The surface this nanobody covers on its target, a protein adenylyltransferase, is a hydrophobic helical patch bordered by acidic side chains and a neighbouring strand. All structures and outcomes here come from computer prediction, and nothing is measured at the bench.

Target sequence: MYVIETLRRHGKEIRERFSVRRMGVFGSYARGDQREGSDVDILVEFDKPTFDNFMDLSIYLKDLLGKEVDLVTPNSLSPYIRPMVEKEVVWCG

Starting nanobody: EVQLVESGGRLVRTGGSLRLSCAASGFISSIFGMGWFRQAPGKEREVVAAILANTGSTWHADSVKGRFTISRDNAKNTVYLQMNSLKPEDTAVYYCAAKAIYPRTGEPVTYWGQGTQVTVSS

Structure prediction before any mutation:
């Protein structure tokens, strides 16, 4: 499965249903060095960050990708990983 | 069915710290994620923090970022809210919430606890 392509294909639905401003992939799926069973690391910026938007987007992405999703907002990034994430993130829309 | 029981709310002084607990019971395998909300008198209930059951990913509201931390135990059936640098404006009833998924329909459902009172004195 092509994670980034799949997310781009569903970008309008994701933005509209979950109030997403933009979303990208980082970590192993962005670098292309993922192993079988790797979680998909997703960076999301919400226009309206709510409990339901966070939870329901996570549920939606797990179903869409058939993989576990680690959904992260910019404010949740540690100072140690933030520069690396910002350099490697592949934005999907 | 999921049941949530909060504990740990009490009176603390400004600048103090407090840890809230929320124990989940019942059909806990259905829980996709949990969170903390709060409601001050005369205000709407607002989300404070959330955590995913499977990955442990967390999110915190901007108003509490750097002061409050959501976490969970290894068994994933209890979540905590560590509250540091408390201010009088943090005074509220704090509610635990769980987002669960019905196995038959895949429809998400939110369960709520009864709430625990936190009061921060000047």
């Amino acid at each position: 499965m092509y994670v980034i392509e799949t997310l781009r294909r569903h970008g309008k639905e994701i933005r509209e249903r979950f109030s997403v401003r933009r979303m990208g992939v980082f970590g192993s799926y962005a670098r292309g060095d993922q192993r079988e069973g790797s979680d998909v690391d997703i960076l999301v910026e919400f226009d309206k960050p709510t409990f339901d938007n966070f939870m329901d987007l996570s549920i939606y992405l797990k179903d869409l990708l058939g993989k576990e999703v680690d959904l992260v907002t910019p404010n949740s990034l540690s100072p140690y990983i933030r520069p690396m994430v910002e350099k490697e993130v592949v934005w999907c829309g | 069915e999921v049941q949530l029981v909060e504990s740990g709310g009490r009176l603390v002084r400004t600048g103090g710290s407090l840890r809230l607990s929320c124990a989940a019971s019942g059909f806990i395998s259905s829980i996709f994620g949990m969170g903390w909300f709060r409601q001050a008198p005369g205000k709407e209930r607002e989300v404070v923090a959330a955590i995913l059951a499977n990955t442990g990913s967390t999110w915190h509201a901007d108003s509490v970022k750097g002061r409050f931390t959501i976490s969970r135990d290894n068994a994933k059936n209890t979540v905590y809210l560590q509250m540091n640098s408390l201010k009088p404006e943090d005074t509220a009833v704090y509610y635990c919430a769980a987002k669960a998924i019905y196995p038959r329909t895949g429809e998400p459902v939110t369960y709520w606890g009864q709430g625990t009172q936190v009061t921060v004195s000047s």

Numbering runs sequentially along each chain rather than by an antibody scheme. Each candidate makes substitutions in the baseline, the best nanobody so far.

Binder K99, in CDR3, lies against target F51 and M55 and forms salt bridges with D52 and D56. What does K99F do?

Result: Predicted affinity is far lower, and no reliable binding arrangement emerges. Phenylalanine probably leaves both aspartates without a compensating charge.

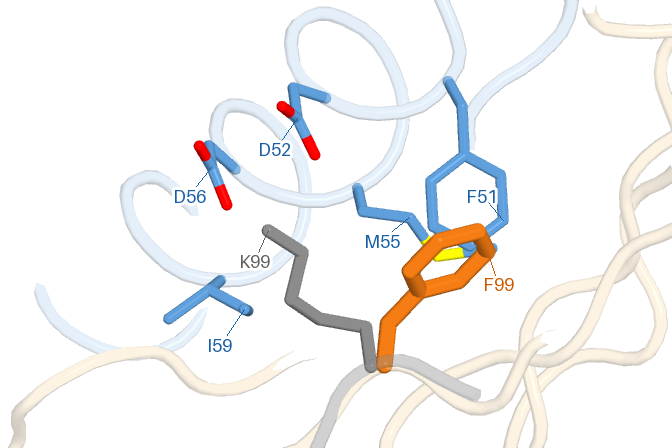
K99F laid onto the baseline pose, with the old side chain gray, the new one orange, and target F51, D52, M55 and D56 blue. Only one of the repeated predictions is pictured each time, with dashes for its possible hydrogen bonds; the discussion ignores those that don't recur across predictions.

In CDR2, binder W59 rests on target P49, F54 and T73. How does W59Y fare?

Result: It comes out behind in the prediction, with its placement uncertain. The smaller ring and its hydroxyl may suit this largely nonpolar spot poorly.

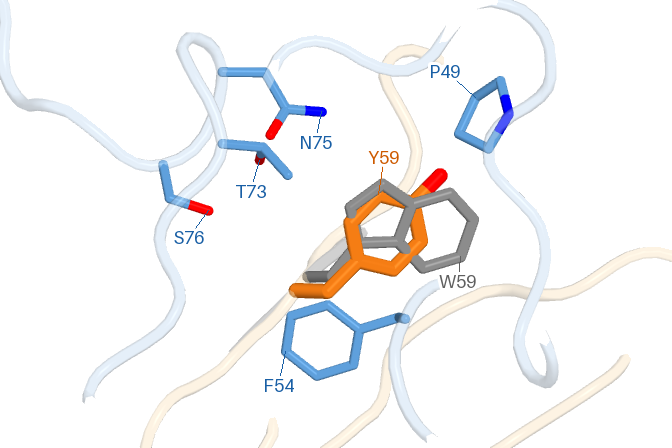
W59Y beside target P49, F54 and T73.

Binder S57, also in CDR2, hydrogen-bonds to target D70. What follows from S57H?

Result: Predicted affinity is about the same, so the baseline stays. Histidine touches target V72 and hydrogen-bonds to S76, but binder V47 loses target F51 and binder T58 loses target S76. Gains and losses may cancel.

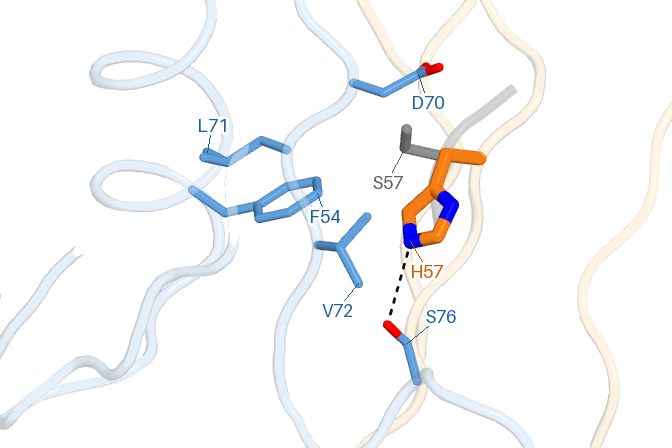
S57H near target D70, V72 and S76.

Binder G35 in CDR1 grazes target F51, while binder A50 in CDR2 sits against target F51 and F54. What about G35H+A50Y?

Result: The pair is expected to reduce affinity sharply, and no dependable pose appears. Crowding against the target's rings is plausible, though neither substitution can be blamed alone.

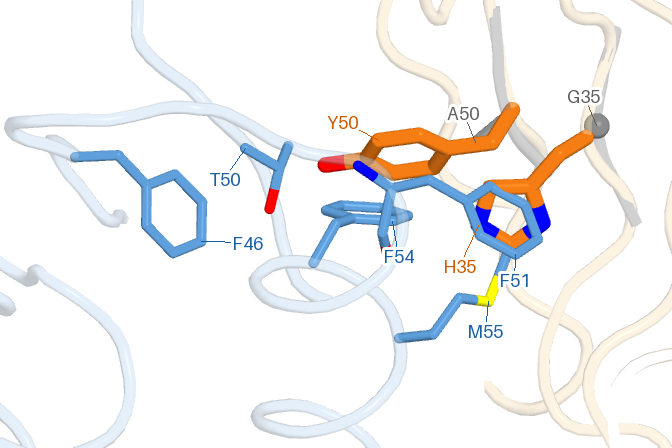
G35H+A50Y overlaid on the baseline pose, by target F51, F54 and M55.

Binder G33, in CDR1, only brushes target M55, and binder W59 covers target P49, F54 and T73. Where does G33Y+W59Y land?

Result: It draws level in the prediction and is not kept. The nanobody docks differently, with its Y33 on target F51, F54 and M55. Its Y59 meets target F51, M55 and I59 and hydrogen-bonds to D56. The tie therefore says little about fit in the original pose.

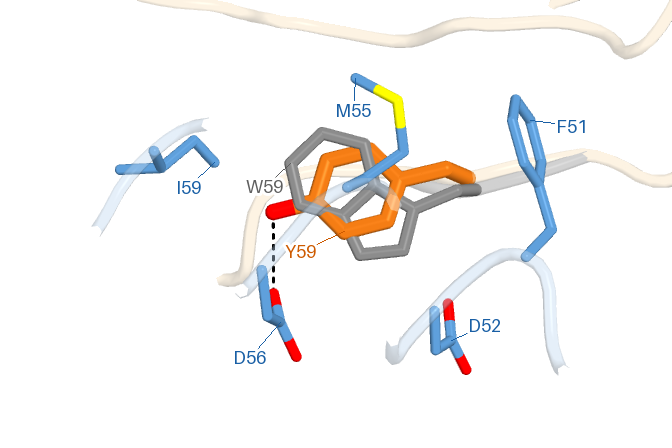
W59Y with the old binder laid onto the new pose, near target F51, M55, D56 and I59.

Suppose that same tryptophan changes along with binder I51, a CDR2 residue skimming target M55. What does I51V+W59I give?

Result: Predicted affinity hardly moves, and the baseline stands. Valine still skims target M55, isoleucine keeps only target F54, and binder V47 and T58 lose their target contacts. A nonpolar side chain may suffice at binder position 59, although the valine could be compensating.

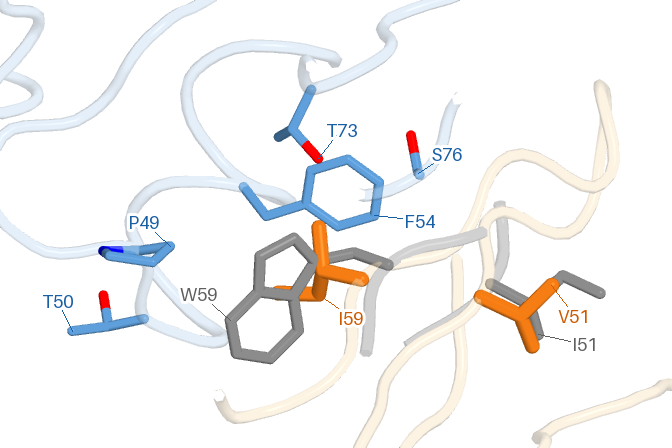
I51V+W59I with target P49, F54 and T73.

In CDR2, binder A53 has no lasting target contact, while binder N54 touches and hydrogen-bonds to target E68. How does A53L+N54R compare?

Result: Predicted affinity is higher, and this becomes the baseline. Arginine forms a salt bridge with target E68, despite the like charge of target K62 nearby, and binder T55 gains a hydrogen bond to the backbone of target V69. Leucine finds no steady partner. Charge pairing is a likely contributor, but the substitutions are not separated.

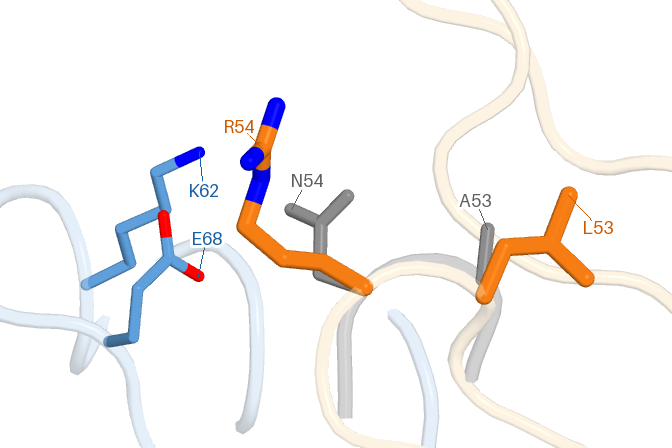
A53L+N54R near target K62 and E68.

Binder Y102, in CDR3, makes no consistent contact with the target. What happens with Y102L?

Result: It comes out ahead in the prediction and is carried forward. Leucine makes no consistent contact either. Binder R54 is no longer close to target K62, which might ease repulsion, but no direct contact explains the gain.

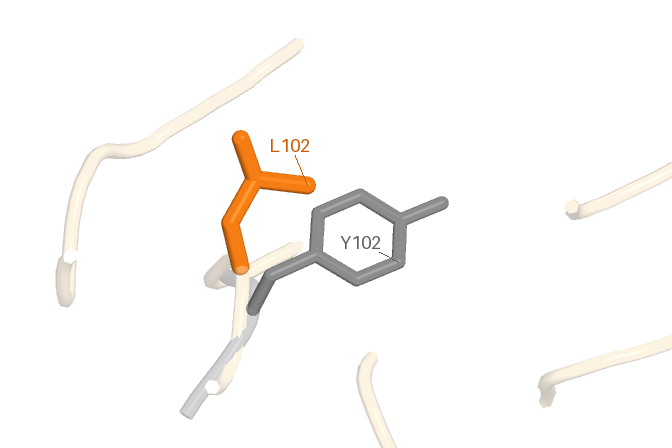
Y102L, with no target residue close enough to draw.

Binder R54 pairs with target E68, and binder S57 hydrogen-bonds to target D70 and the L71 backbone. What does R54K+S57R bring?

Result: Predicted affinity is lower. Lysine keeps the salt bridge, and the new arginine adds one with target D70 while touching V72. Binder K65 gains a hydrogen bond to target N75, but binder T58 loses its backbone bond to target S76. That loss, or the cost of burying charge, may outweigh the additions.

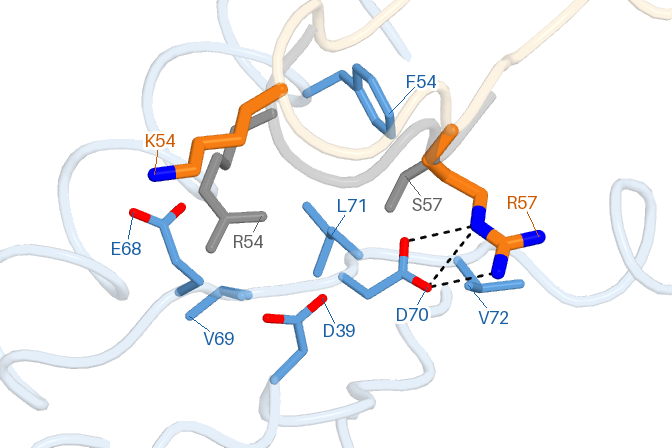
R54K+S57R beside target E68, D70, L71 and V72.

Within CDR1, binder F32 leans on target S58 and I59, and binder G35 just reaches target F51. What is the effect of F32L+G35T?

Result: This candidate falls far behind in the prediction and cannot be placed with confidence. Losing the aromatic ring, filling the space by the glycine, or both could be responsible.

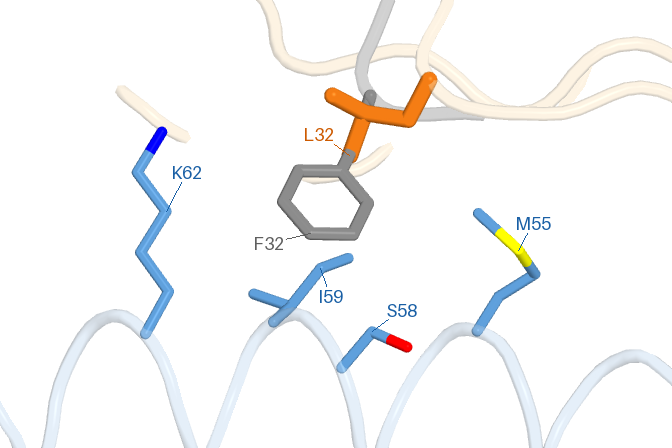
F32L with target M55, S58, I59 and K62.

Consider again binder R54 and its salt bridge to target E68. How does R54Y perform?

Result: It is expected to reduce affinity. Tyrosine makes only glancing contact with target K62 and E68, which suggests that positive charge is useful here.

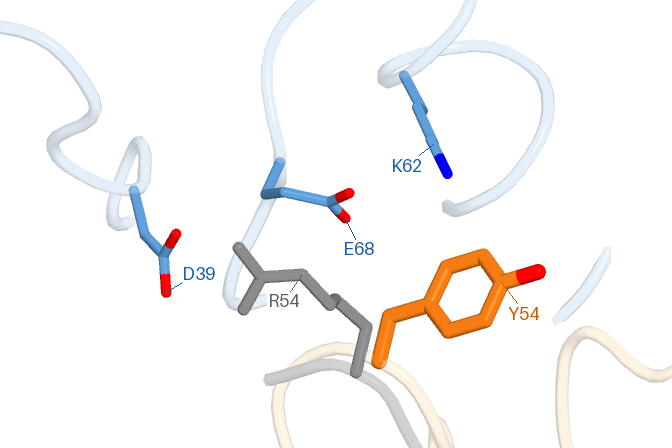
R54Y near target D39, K62 and E68.

Binder L52, in CDR2, nestles against target F54, M55 and S58. What comes of L52T?

Result: It is expected to enhance affinity and joins the baseline. Threonine retains only target M55, which binder F32 now also reaches. Perhaps the smaller side chain lets its neighbours settle around the methionine.

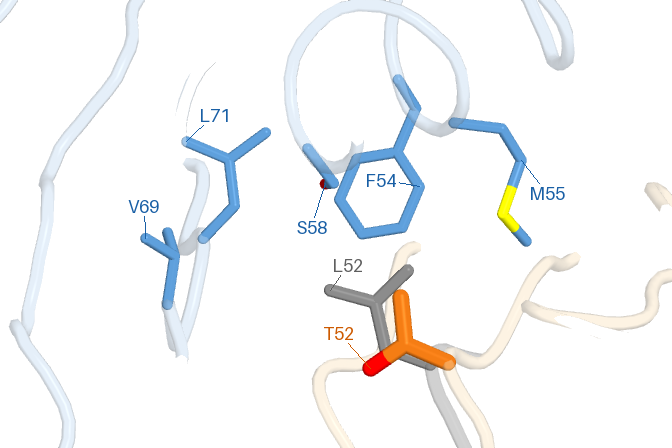
L52T beside target F54, M55 and S58.

Binder I28, in CDR1, has no regular target partner, and binder T52 touches target M55. Which way does I28T+T52L go?

Result: It comes out behind in the prediction. Leucine regains target F54 and S58, while binder F32 loses target M55. This mirrors the previous candidate and supports threonine at binder position 52, though I28T may contribute.

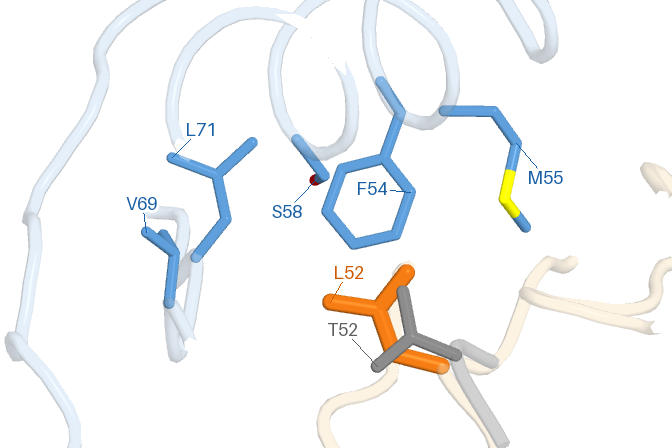
T52L beside target F54, M55 and S58.

Binder T58, in CDR2, makes a backbone hydrogen bond to target S76. What should we expect of T58S?

Result: Predicted affinity is essentially unchanged, and threonine stays. The bond survives, probably because it does not depend on the binder side chain. Binder S57 now rests on target L71 and binder W59 on target T50, without evident benefit.

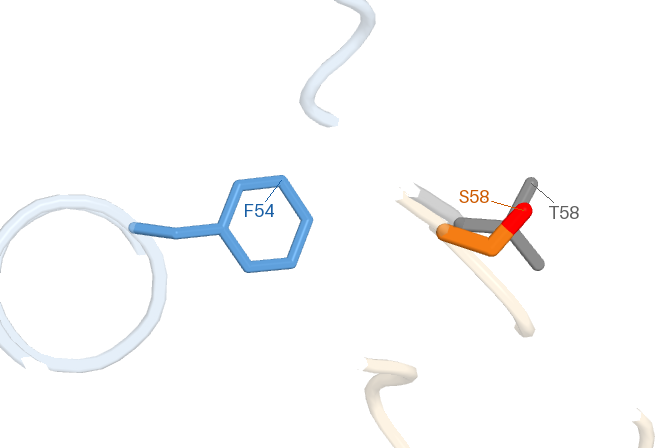
T58S with target F54.

Return to binder G33, at the edge of target M55. What does G33A do?

Result: Predicted affinity is much lower, with no trustworthy pose. There may be no room even for a methyl group, or the loop may need glycine's backbone freedom. Either fits the altered docking seen with tyrosine here.

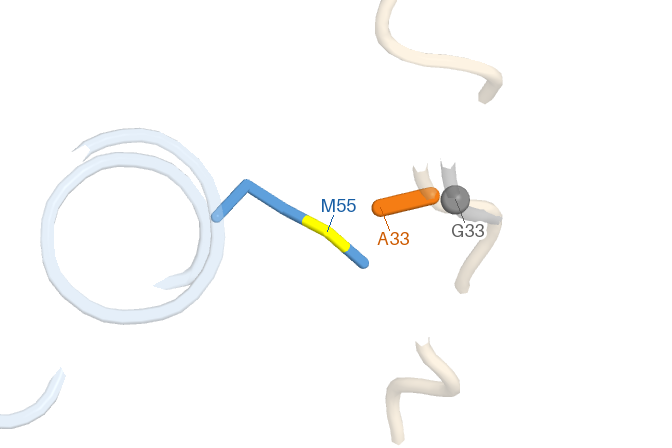
G33A laid onto the baseline pose, next to target M55.

With binder G33 brushing target M55 and binder T58 bonded to target S76, how does G33F+T58S turn out?

Result: The prediction puts it far behind and settles on no clear arrangement. Since T58S alone is neutral, phenylalanine is the likely cause.

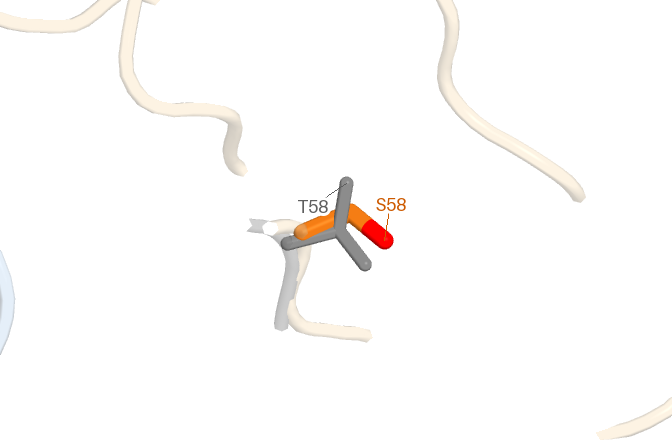
T58S laid onto the baseline pose, with no target residue near enough to draw.

Binder I51 scarcely reaches target M55. Where does I51F rank?

Result: It is expected to reduce affinity greatly. The ring has equally little contact with target M55, and binder K65 gains a hydrogen bond to the backbone of target N75. These contacts do not explain the drop; strain within the nanobody is one possibility.

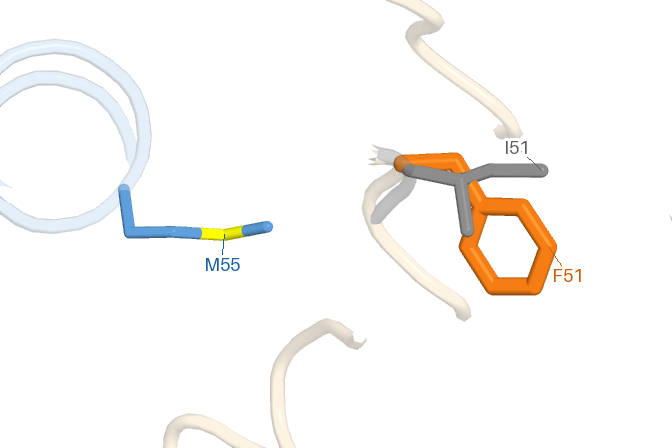
I51F near target M55.

The best design overall carries L52T+A53L+N54R+Y102L. Its predicted affinity is far higher than the starting nanobody's, and its interface is modelled with moderate confidence.

Final nanobody: EVQLVESGGRLVRTGGSLRLSCAASGFISSIFGMGWFRQAPGKEREVVAAITLRTGSTWHADSVKGRFTISRDNAKNTVYLQMNSLKPEDTAVYYCAAKAILPRTGEPVTYWGQGTQVTVSS

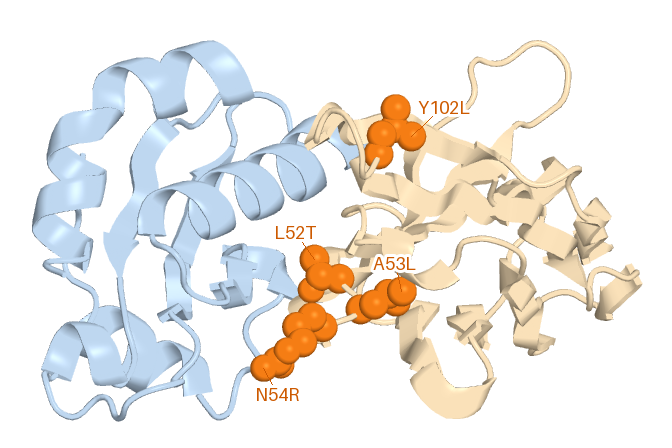
The whole final complex, target pale blue and binder pale orange, with side chains that differ from the start as orange spheres.

What, then, does this target want? The predictions favor nonpolar cover for its helical patch: binder F37, V47, A50 and A97 around target F51, binder W59 on target F54, and binder F32 and I101 on target I59. Beside target M55, they prefer a compact threonine to leucine at binder position 52.

Around the rim, they favor positive charges, with binder K99 facing target D52 and D56 and binder R54 facing target E68. Hydrogen bonds from binder T55, S57, T58, H60 and D62 line the target stretch from V69 to S76. Leucine is preferred to tyrosine at binder position 102, for unclear reasons.

On the binder, the predictions argue against enlarging G33, adding bulk at G35 and A50 together, combining F32L with G35T, and putting aromatic rings at positions 51, 54 or 99. Extra contacts, even a salt bridge, do not by themselves mean higher predicted affinity.